Sequence changes in a minibinder against a Mycoplasmatota MPN domain-containing protein

The target, an MPN domain-containing protein from Mycoplasmatota, has the sequence: MGCVLWLIEMIKTSNKNTYNLVEVRLTRKKRLFPFDIPILTPGAAGKFFQTMISHKDREVLCAIGMDMKGYITYYEVIHIGTLSQSIIHPREVFKASILSNSNAIIIAHNHPSGDVSPSNNDRHATKRIMEAGELIGIDLIDHLIIAEDRYYSIKENKTYYNERKENE

The starting design, a 67-residue minibinder, has the sequence: SLEERIRELEVEIKALMIQILEVIEELEEAGEKDEELEEELEDLRERLKKARKELQEAEEKAARESQ

Here is the predicted structure of the unmutated complex.
Amino acid sequence: MGCVLWLIEMIKTSNKNTYNLVEVRLTRKKRLFPFDIPILTPGAAGKFFQTMISHKDREVLCAIGMDMKGYITYYEVIHIGTLSQSIIHPREVFKASILSNSNAIIIAHNHPSGDVSPSNNDRHATKRIMEAGELIGIDLIDHLIIAEDRYYSIKENKTYYNERKENE
Amino acid sequence: SLEERIRELEVEIKALMIQILEVIEELEEAGEKDEELEEELEDLRERLKKARKELQEAEEKAARESQ
């Protein structure tokens, strides 16, 4: 996935008779939804991810990157399928954040059961990803577990429930 | 040029971050402590810190010169 993007840009550069300097670029599609609102609270992040994955009937791991002001730099689906049976590598998690010059990331996945309690594997993956982020200088702000009416923040060890519509 | 140097540093920093993540993966696959990989990781981290410091200095200089 990331390797394909790198290869495409390298081939273009070499076709211009430039062998001493390789320029690498990320090409991405940004038409899915607006990114004009900064993510400044766990609640804003929770609502964003609920819109994207709360209805999925499989586990979906996804991420957003953010700049220093909290504006989203990218959204990516990292993995589809049961996370307990898969090893999620920090390289796969951080690839887009590196290429997009993100300052930080938030990751999330859903539990189709609706139970947002983190598994031991969820906590272990969170620790691995957080530690890798510290080494490269892109912080993992949180790992959220998403259901339609609630989300769990692993960083805060707390469940948050959605507001009712009549309370708008 | 100063702008060209900034772009070179940005590419170098991204490459270093990717290399660090690759070494982390190799350490995890080894399943045990590997002194050579740990030394490589520390070298990459030092190079990343140096490159970031140099980038910050270049950006500050460019900002002053654009006055």
């Amino acid at each position: 996935m990331g390797c394909v993007l790198w290869l495409i840009e390298m081939i273009k550069t070499s076709n211009k008779n430039t062998y001493n300097l390789v320029e690498v670029r990320l090409t991405r599609k940004k038409r899915l939804f607006p990114f004009d609102i900064p993510i400044l609270t766990p609640g804003a992040a929770g609502k964003f991810f609920q819109t994207m994955i709360s209805h999925k009937d499989r586990e979906v791991l996804c991420a957003i990157g953010m700049d220093m002001k909290g504006y989203i730099t990218y959204y990516e689906v990292i993995h589809i399928g049961t996370l307990s049976q898969s090893i999620i590598h920090p390289r796969e998690v951080f690839k887009a954040s590196i290429l997009s010059n993100s300052n930080a990331i938030i990751i999330a996945h859903n539990h189709p059961s609706g139970d947002v309690s983190p598994s031991n594997n969820d906590r272990h993956a969170t620790k691995r990803i957080m530690e890798a982020g510290e080494l490269i200088g892109i912080d993992l702000i949180d790992h959220l577990i998403i259901a339609e009416d609630r989300y769990y923040s692993i960083k805060e060890n707390k469940t948050y429930y959605n507001e009712r519509k009549e309370n708008e | 040029s100063l702008e060209e140097r900034i772009r070179e540093l940005e590419v170098e920093i991204k490459a270093l971050m990717i290399q660090i993540l690759e070494v982390i993966e190799e350490l995890e696959e080894a399943g045990e402590k590997d002194e050579e990989l740990e030394e490589e990781l520390e070298d990459l981290r030092e190079r990343l810190k140096k490159a970031r410091k140099e980038l910050q200095e270049a950006e500050e200089k460019a900002a002053r010169e654009s006055q």

The site is a largely nonpolar surface formed by two target helices, one bearing P90, R91, F94 and I98, the other R128, A132, L135 and I136. The binder's first helix lays M17, I18, I20, L21 and I24 against it, flanked by K14, E25 and E28, while the second contributes R45, L48 and R52. All structures and outcomes are computed rather than measured, with each mutation judged by how a predictive model rates the interface. Each candidate derives from, and is compared with, the current lead, initially the starting design.

1. M17R is predicted to weaken binding severely. M17, in the binder's first helix, lies among target I98, I136 and I138, whereas the mutant has no reliable placement. These isoleucines offer nothing to offset a charge, so burying arginine is probably costly.

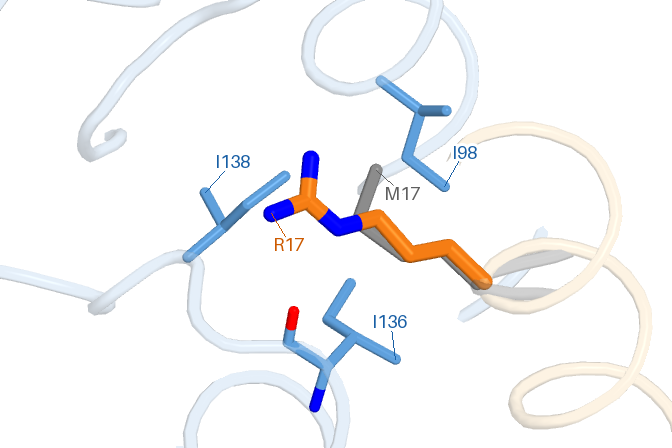
M17R overlaid on the current lead's pose near target I98, I136 and I138, with the old side chain gray, the new one orange and target residues blue. Each close-up shows one of several predicted models, with close polar atoms joined by dashes; the description keeps to bonds found in a majority of the models.

2. K14R/L21D/R52L is predicted to diminish binding greatly. In the current lead, K14 touches target I98 and hydrogen-bonds to N101, L21 nestles among target P90, R91, F94 and I136, and R52 hydrogen-bonds to the I136 backbone. No dependable complex emerges. A carboxylate in the leucine's nonpolar seat is a plausible cause, although the mutations cannot be separated.

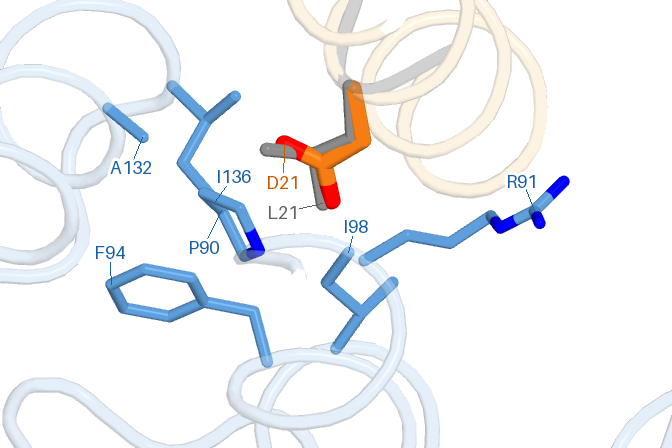
L21D superimposed on the current lead's pose, with target P90, R91, F94, I98, A132 and I136.

3. For I18L/R45E/L48Q, the prediction is much weaker binding. The original residues rest against target I98, L135 and I136, respectively, and the model cannot place the candidate with confidence. The two second-helix mutations bring an acid and an amide up to aliphatic side chains, which may matter more than the exchange of isomers at position 18.

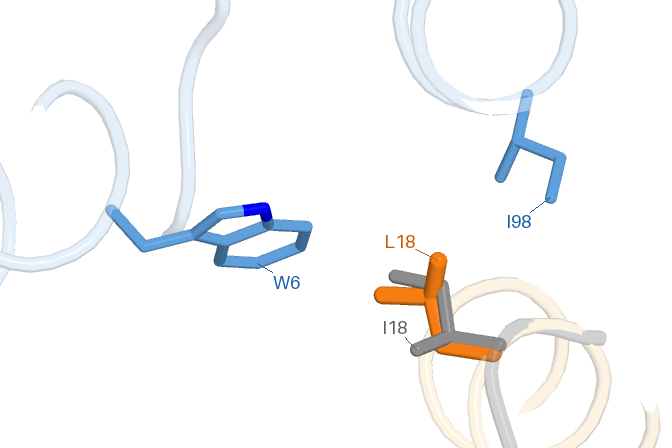
I18L overlaid on the current lead's pose, beside target W6 and I98.

4. I24T is predicted to weaken binding sharply. Binder I24 covers target A132 and L135, and with threonine the docking becomes uncertain. Threonine keeps the branched shape but is smaller and carries a hydroxyl, suggesting that this patch needs fuller nonpolar coverage.

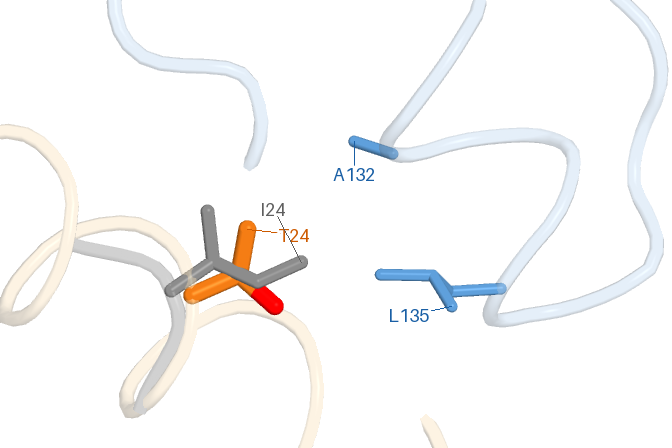
I24T superimposed on the current lead's pose, facing target A132 and L135.

5. With I18H, binding is predicted to diminish greatly. The isoleucine's contact with target I98 gives way to no trustworthy arrangement. A polar imidazole may be a poor partner for that aliphatic side chain.

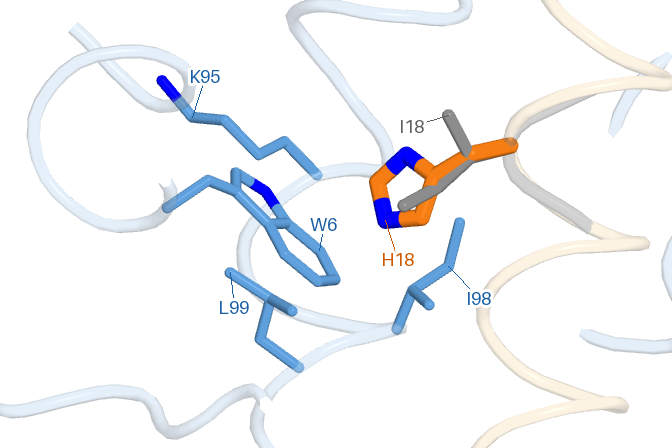
I18H overlaid on the current lead's pose, near target W6, K95, I98 and L99.

6. I18F is predicted to strengthen binding. Where isoleucine meets only target I98, phenylalanine also reaches K95 and L99. Its broad hydrocarbon ring presumably covers more of the target helix without the polarity of histidine. This candidate becomes the current lead.

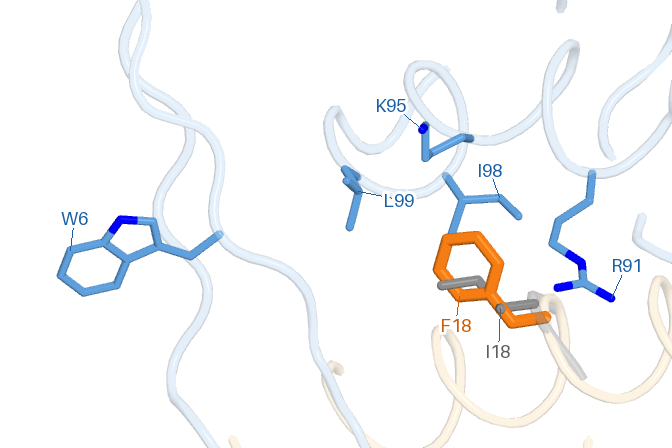
I18F with target W6, R91, K95, I98 and L99.

7. E22Q leaves predicted binding essentially unchanged. The binder's glutamate only grazes target R91, while glutamine forms a hydrogen bond to it. The new bond brings no evident gain, perhaps because water competes for both partners, and E22 is retained.

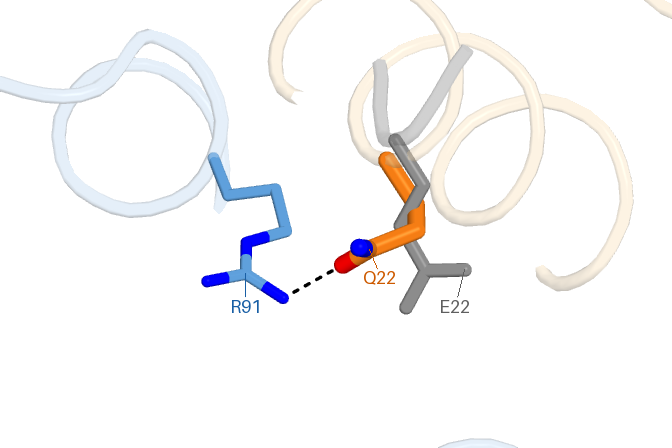
E22Q beside target R91.

8. E25Q/L27M/E28W is predicted to boost binding greatly. The first helix gives up two salt bridges, from E25 to target R91 and from E28 to target R128. Instead, Q25 lies against target H89 and P90, and W28 spreads over I87, P90, R128 and A132. Position 27 makes no persistent contact before or after. Binder F18 now also reaches target R91, and E22 hydrogen-bonds to target H89. Broad packing by the indole plausibly outweighs the ion pairs, but no mutation is tested alone. All three pass into the current lead.

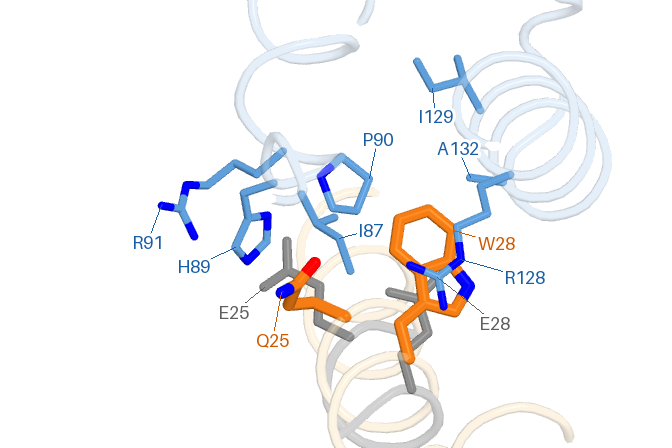
E28W and E25Q with target I87, H89, P90, R91, R128, I129 and A132.

9. K14E/W28F/L48A is predicted to weaken binding drastically, and no credible complex is obtained. The candidate reverses a charge beside target I98, shrinks the ring over I87, P90, R128 and A132, and truncates the leucine that meets I136. Reduced nonpolar coverage could be responsible, though the charge may also contribute.

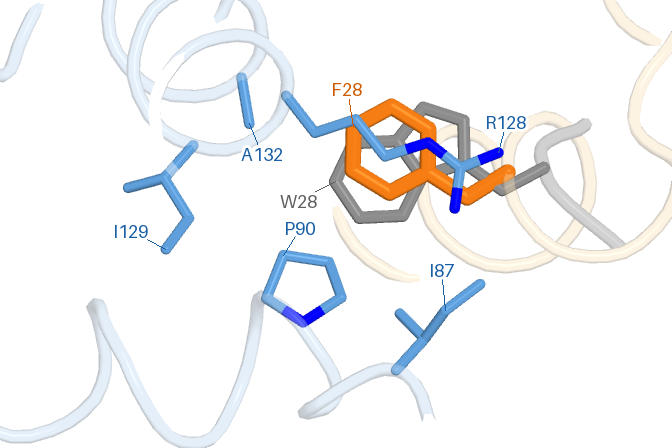
W28F superimposed on the current lead's pose, with target I87, P90, R128, I129 and A132.

10. A large fall in binding is predicted for L21A/L48I/R52Y. All three original residues contact target I136, and the candidate's position cannot be established. Alanine would leave a gap against target P90, R91 and F94, while the second-helix mutations reshape a side chain and remove the guanidinium that bonds to the target backbone. Their shares are unresolved.

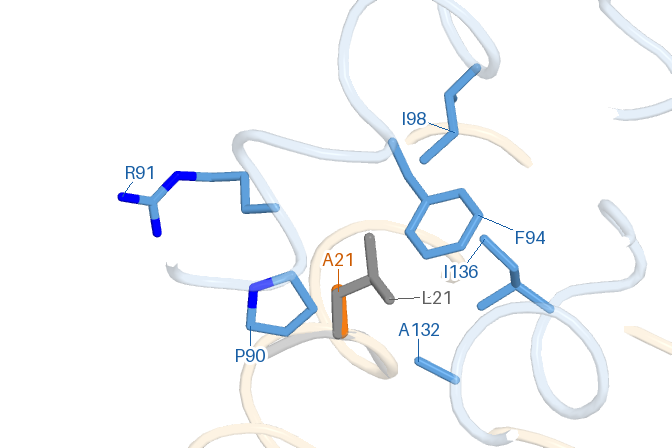
L21A overlaid on the current lead's pose, among target P90, R91, F94, I98, A132 and I136.

11. F18R/Q25Y/W28D is predicted to diminish binding substantially. The binder moves to another surface, where R18 touches target P34 and forms a salt bridge with D36, Y25 meets I37 and P38, and D28 hydrogen-bonds to T41. Exchanging both aromatic residues for charged ones probably spoils the match to the original site, and the new contacts do not compensate.

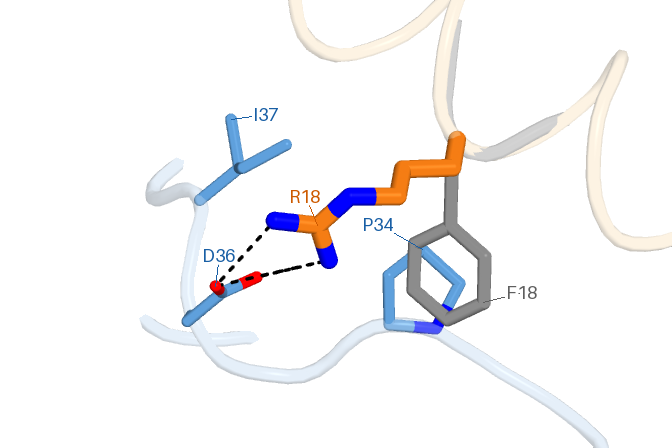
F18R near target P34, D36 and I37, with the previous binder superimposed on the new pose.

12. E22D/R45K/R52K has little effect on predicted binding. D22 keeps the salt bridge that E22 now makes with target R91 but loses the hydrogen bond to H89. K45 still rests on target L135, and K52 still bonds to the I136 backbone. Binder I20 gains contact with target L135, while I24 and W28 lose A132. Preserving charge and the main interactions seems sufficient at these positions, but the current lead stays.

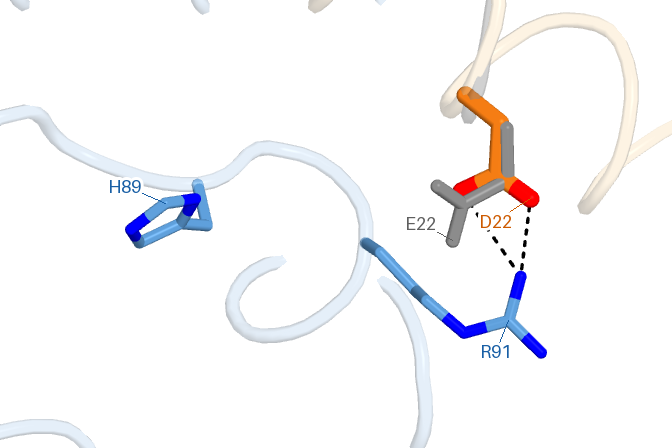
E22D beside target H89 and R91.

13. F18L/L21V/E22L is predicted to weaken binding considerably. L18 retains target K95 and I98 but not R91 or L99, and L22 can form neither of the glutamate's polar bonds. V21 keeps the leucine's partners and adds target I98 as the binder shifts. Binder I24 gains target P90, but W28 loses A132 and L48 loses I136. The smaller side chains may force a poorer overall fit, despite the added contacts.

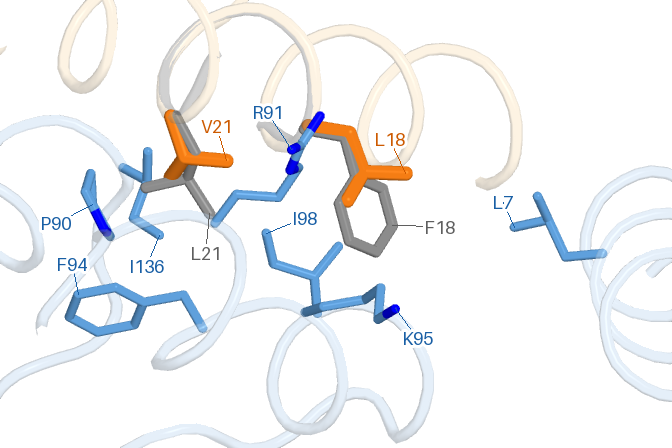
L21V and F18L with target L7, P90, R91, F94, K95, I98 and I136, the previous binder overlaid on the new pose.

14. K14W is predicted to diminish binding. In the current lead, the lysine touches only target I98. Tryptophan also reaches target V24, L99 and N101, and hydrogen-bonds to N101 and the I98 backbone. These richer contacts do not explain the outcome, and they caution against equating more contact with a better interface.

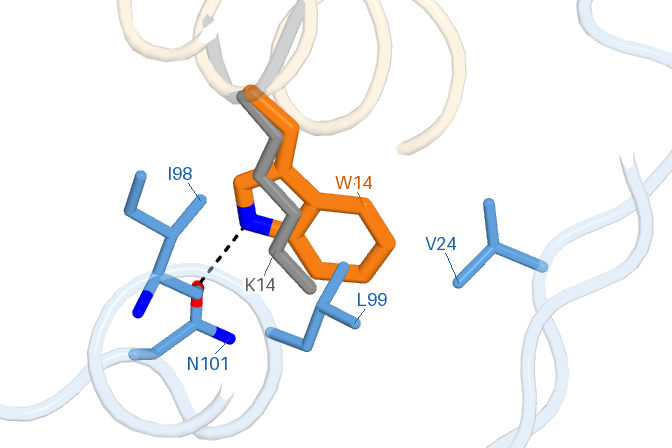
K14W with target V24, I98, L99 and N101, the previous binder superimposed on the new pose.

15. Binding is predicted to weaken greatly with F18I/W28Y/R52Y. In a displaced binder, I18 merely brushes target I98, Y28 keeps P90 and R128 but loses I87 and A132, and Y52 scarcely reaches I136. Binder Q25 gains a hydrogen bond to target H89 while losing P90, and E22 loses its bond to H89. The decline probably reflects thinner contact at several points together.

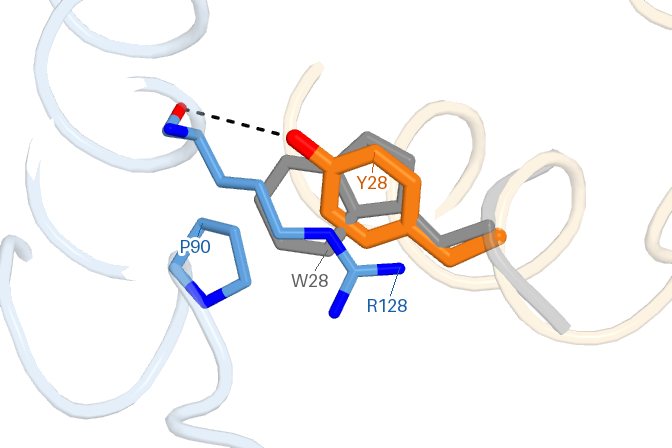
W28Y against target P90 and R128, with the previous binder overlaid on the new pose.

16. R52E is predicted to weaken binding. Arginine in the second helix donates a hydrogen bond to the backbone of target I136, whereas glutamate finds no lasting partner. Binder L48 also loses target I136, and W28 loses A132. Together with the tolerated lysine, this suggests that a long, positively charged donor helps hold the second helix against the target.

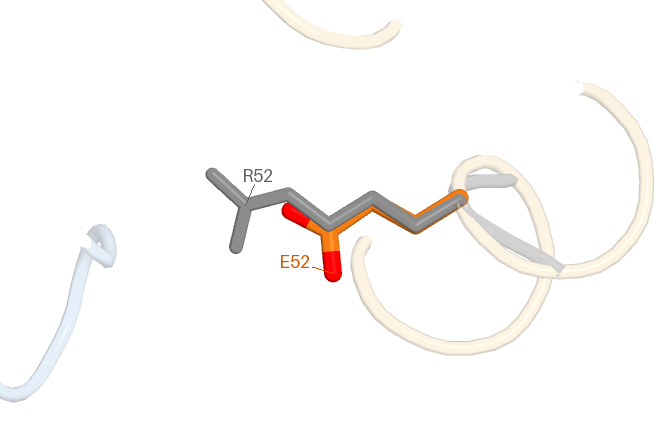
R52E with the previous binder superimposed on the new pose and no target residue near enough to draw.

17. F18Y/E22D/R52V is predicted to diminish binding strongly. Y18 gains a hydrogen bond to the backbone of target K95 but loses L99, D22 keeps only the R91 salt bridge, and V52 has no stable contact. The binder shifts, and W28 loses target A132. Since E22D is tolerated in candidate 12, the added hydroxyl, the missing donor at position 52, or both are likelier causes.

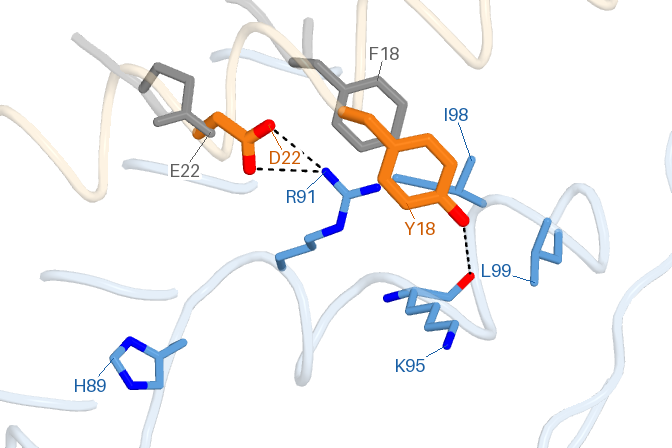
F18Y and E22D with target H89, R91, K95, I98 and L99.

18. For K14S/L21H/R45Q, binding is predicted to weaken severely, and the complex is too uncertain to yield contacts. Serine and glutamine shorten the side chains that lean on target I98 and L135, while histidine puts a polar ring among P90, F94 and I136. That mismatch is plausible but not isolated.

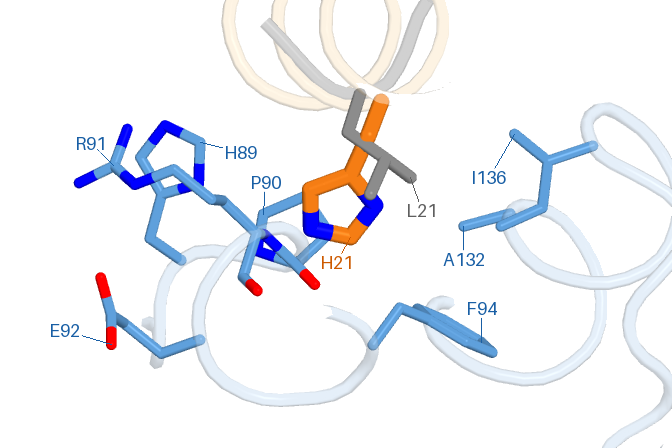
L21H overlaid on the current lead's pose, with target H89, P90, R91, E92, F94, A132 and I136.

19. K14Y/W28E/L41V is predicted to diminish binding sharply, leaving no convincing placement. Tyrosine adds bulk beside target I98, valine shortens a second-helix residue that only skims L135, and glutamate removes the indole's coverage of I87, P90, R128 and A132. Position 28 is a likely contributor, although glutamate there is compatible with docking in the starting design.

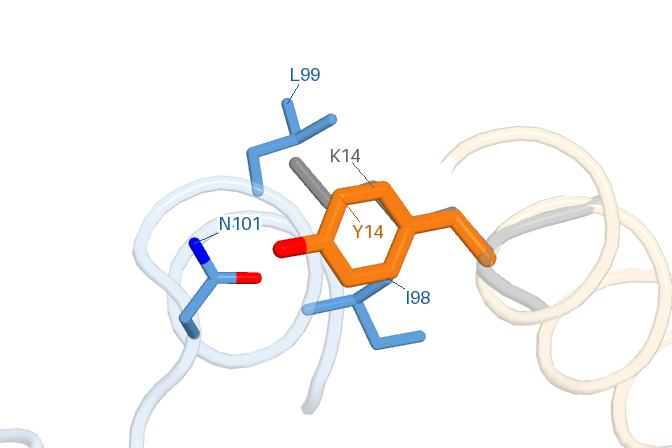
K14Y superimposed on the current lead's pose, near target I98, L99 and N101.

The best design overall is candidate 8, which carries I18F/E25Q/L27M/E28W. Its interface is modelled with confidence, and it is predicted to bind far more strongly than the starting design. Its sequence is: SLEERIRELEVEIKALMFQILEVIQEMWEAGEKDEELEEELEDLRERLKKARKELQEAEEKAARESQ

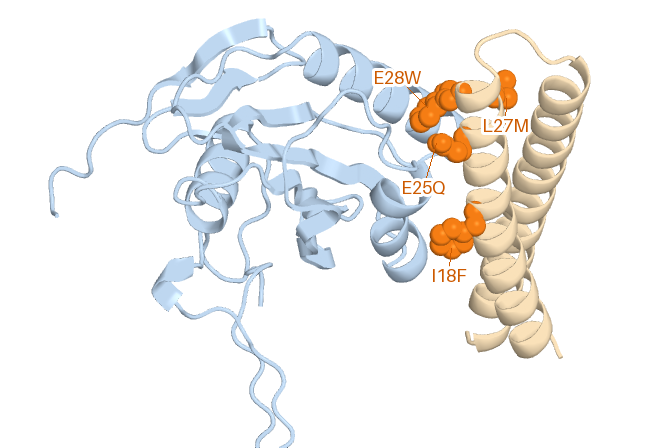
The final complex, with the target pale blue, the binder pale orange and side chains that differ from the start shown as orange spheres.

For this target, the predictions favor a continuous nonpolar stripe on the binder's first helix: M17 among target I98, I136 and I138, L21 against P90, F94 and I136, and I24 over A132 and L135, with I20 supporting at I136. They favor large aromatic side chains along it, namely phenylalanine at 18 across target K95, I98 and L99, and tryptophan at 28 over I87, P90, R128 and A132. The evidence for W28, like that for Q25 and L21, comes only from combined mutations.

Around this stripe, the favored designs keep K14 beside target I98, L48 against I136, and arginine or lysine at 45 and 52, the latter bonding to the I136 backbone. Position 22 tolerates glutamate, aspartate or glutamine near target R91. The predictions argue against charged, polar or smaller residues in the stripe, tryptophan at 14 and an acid at 52, and they give little reason to sacrifice nonpolar coverage for extra salt bridges or hydrogen bonds.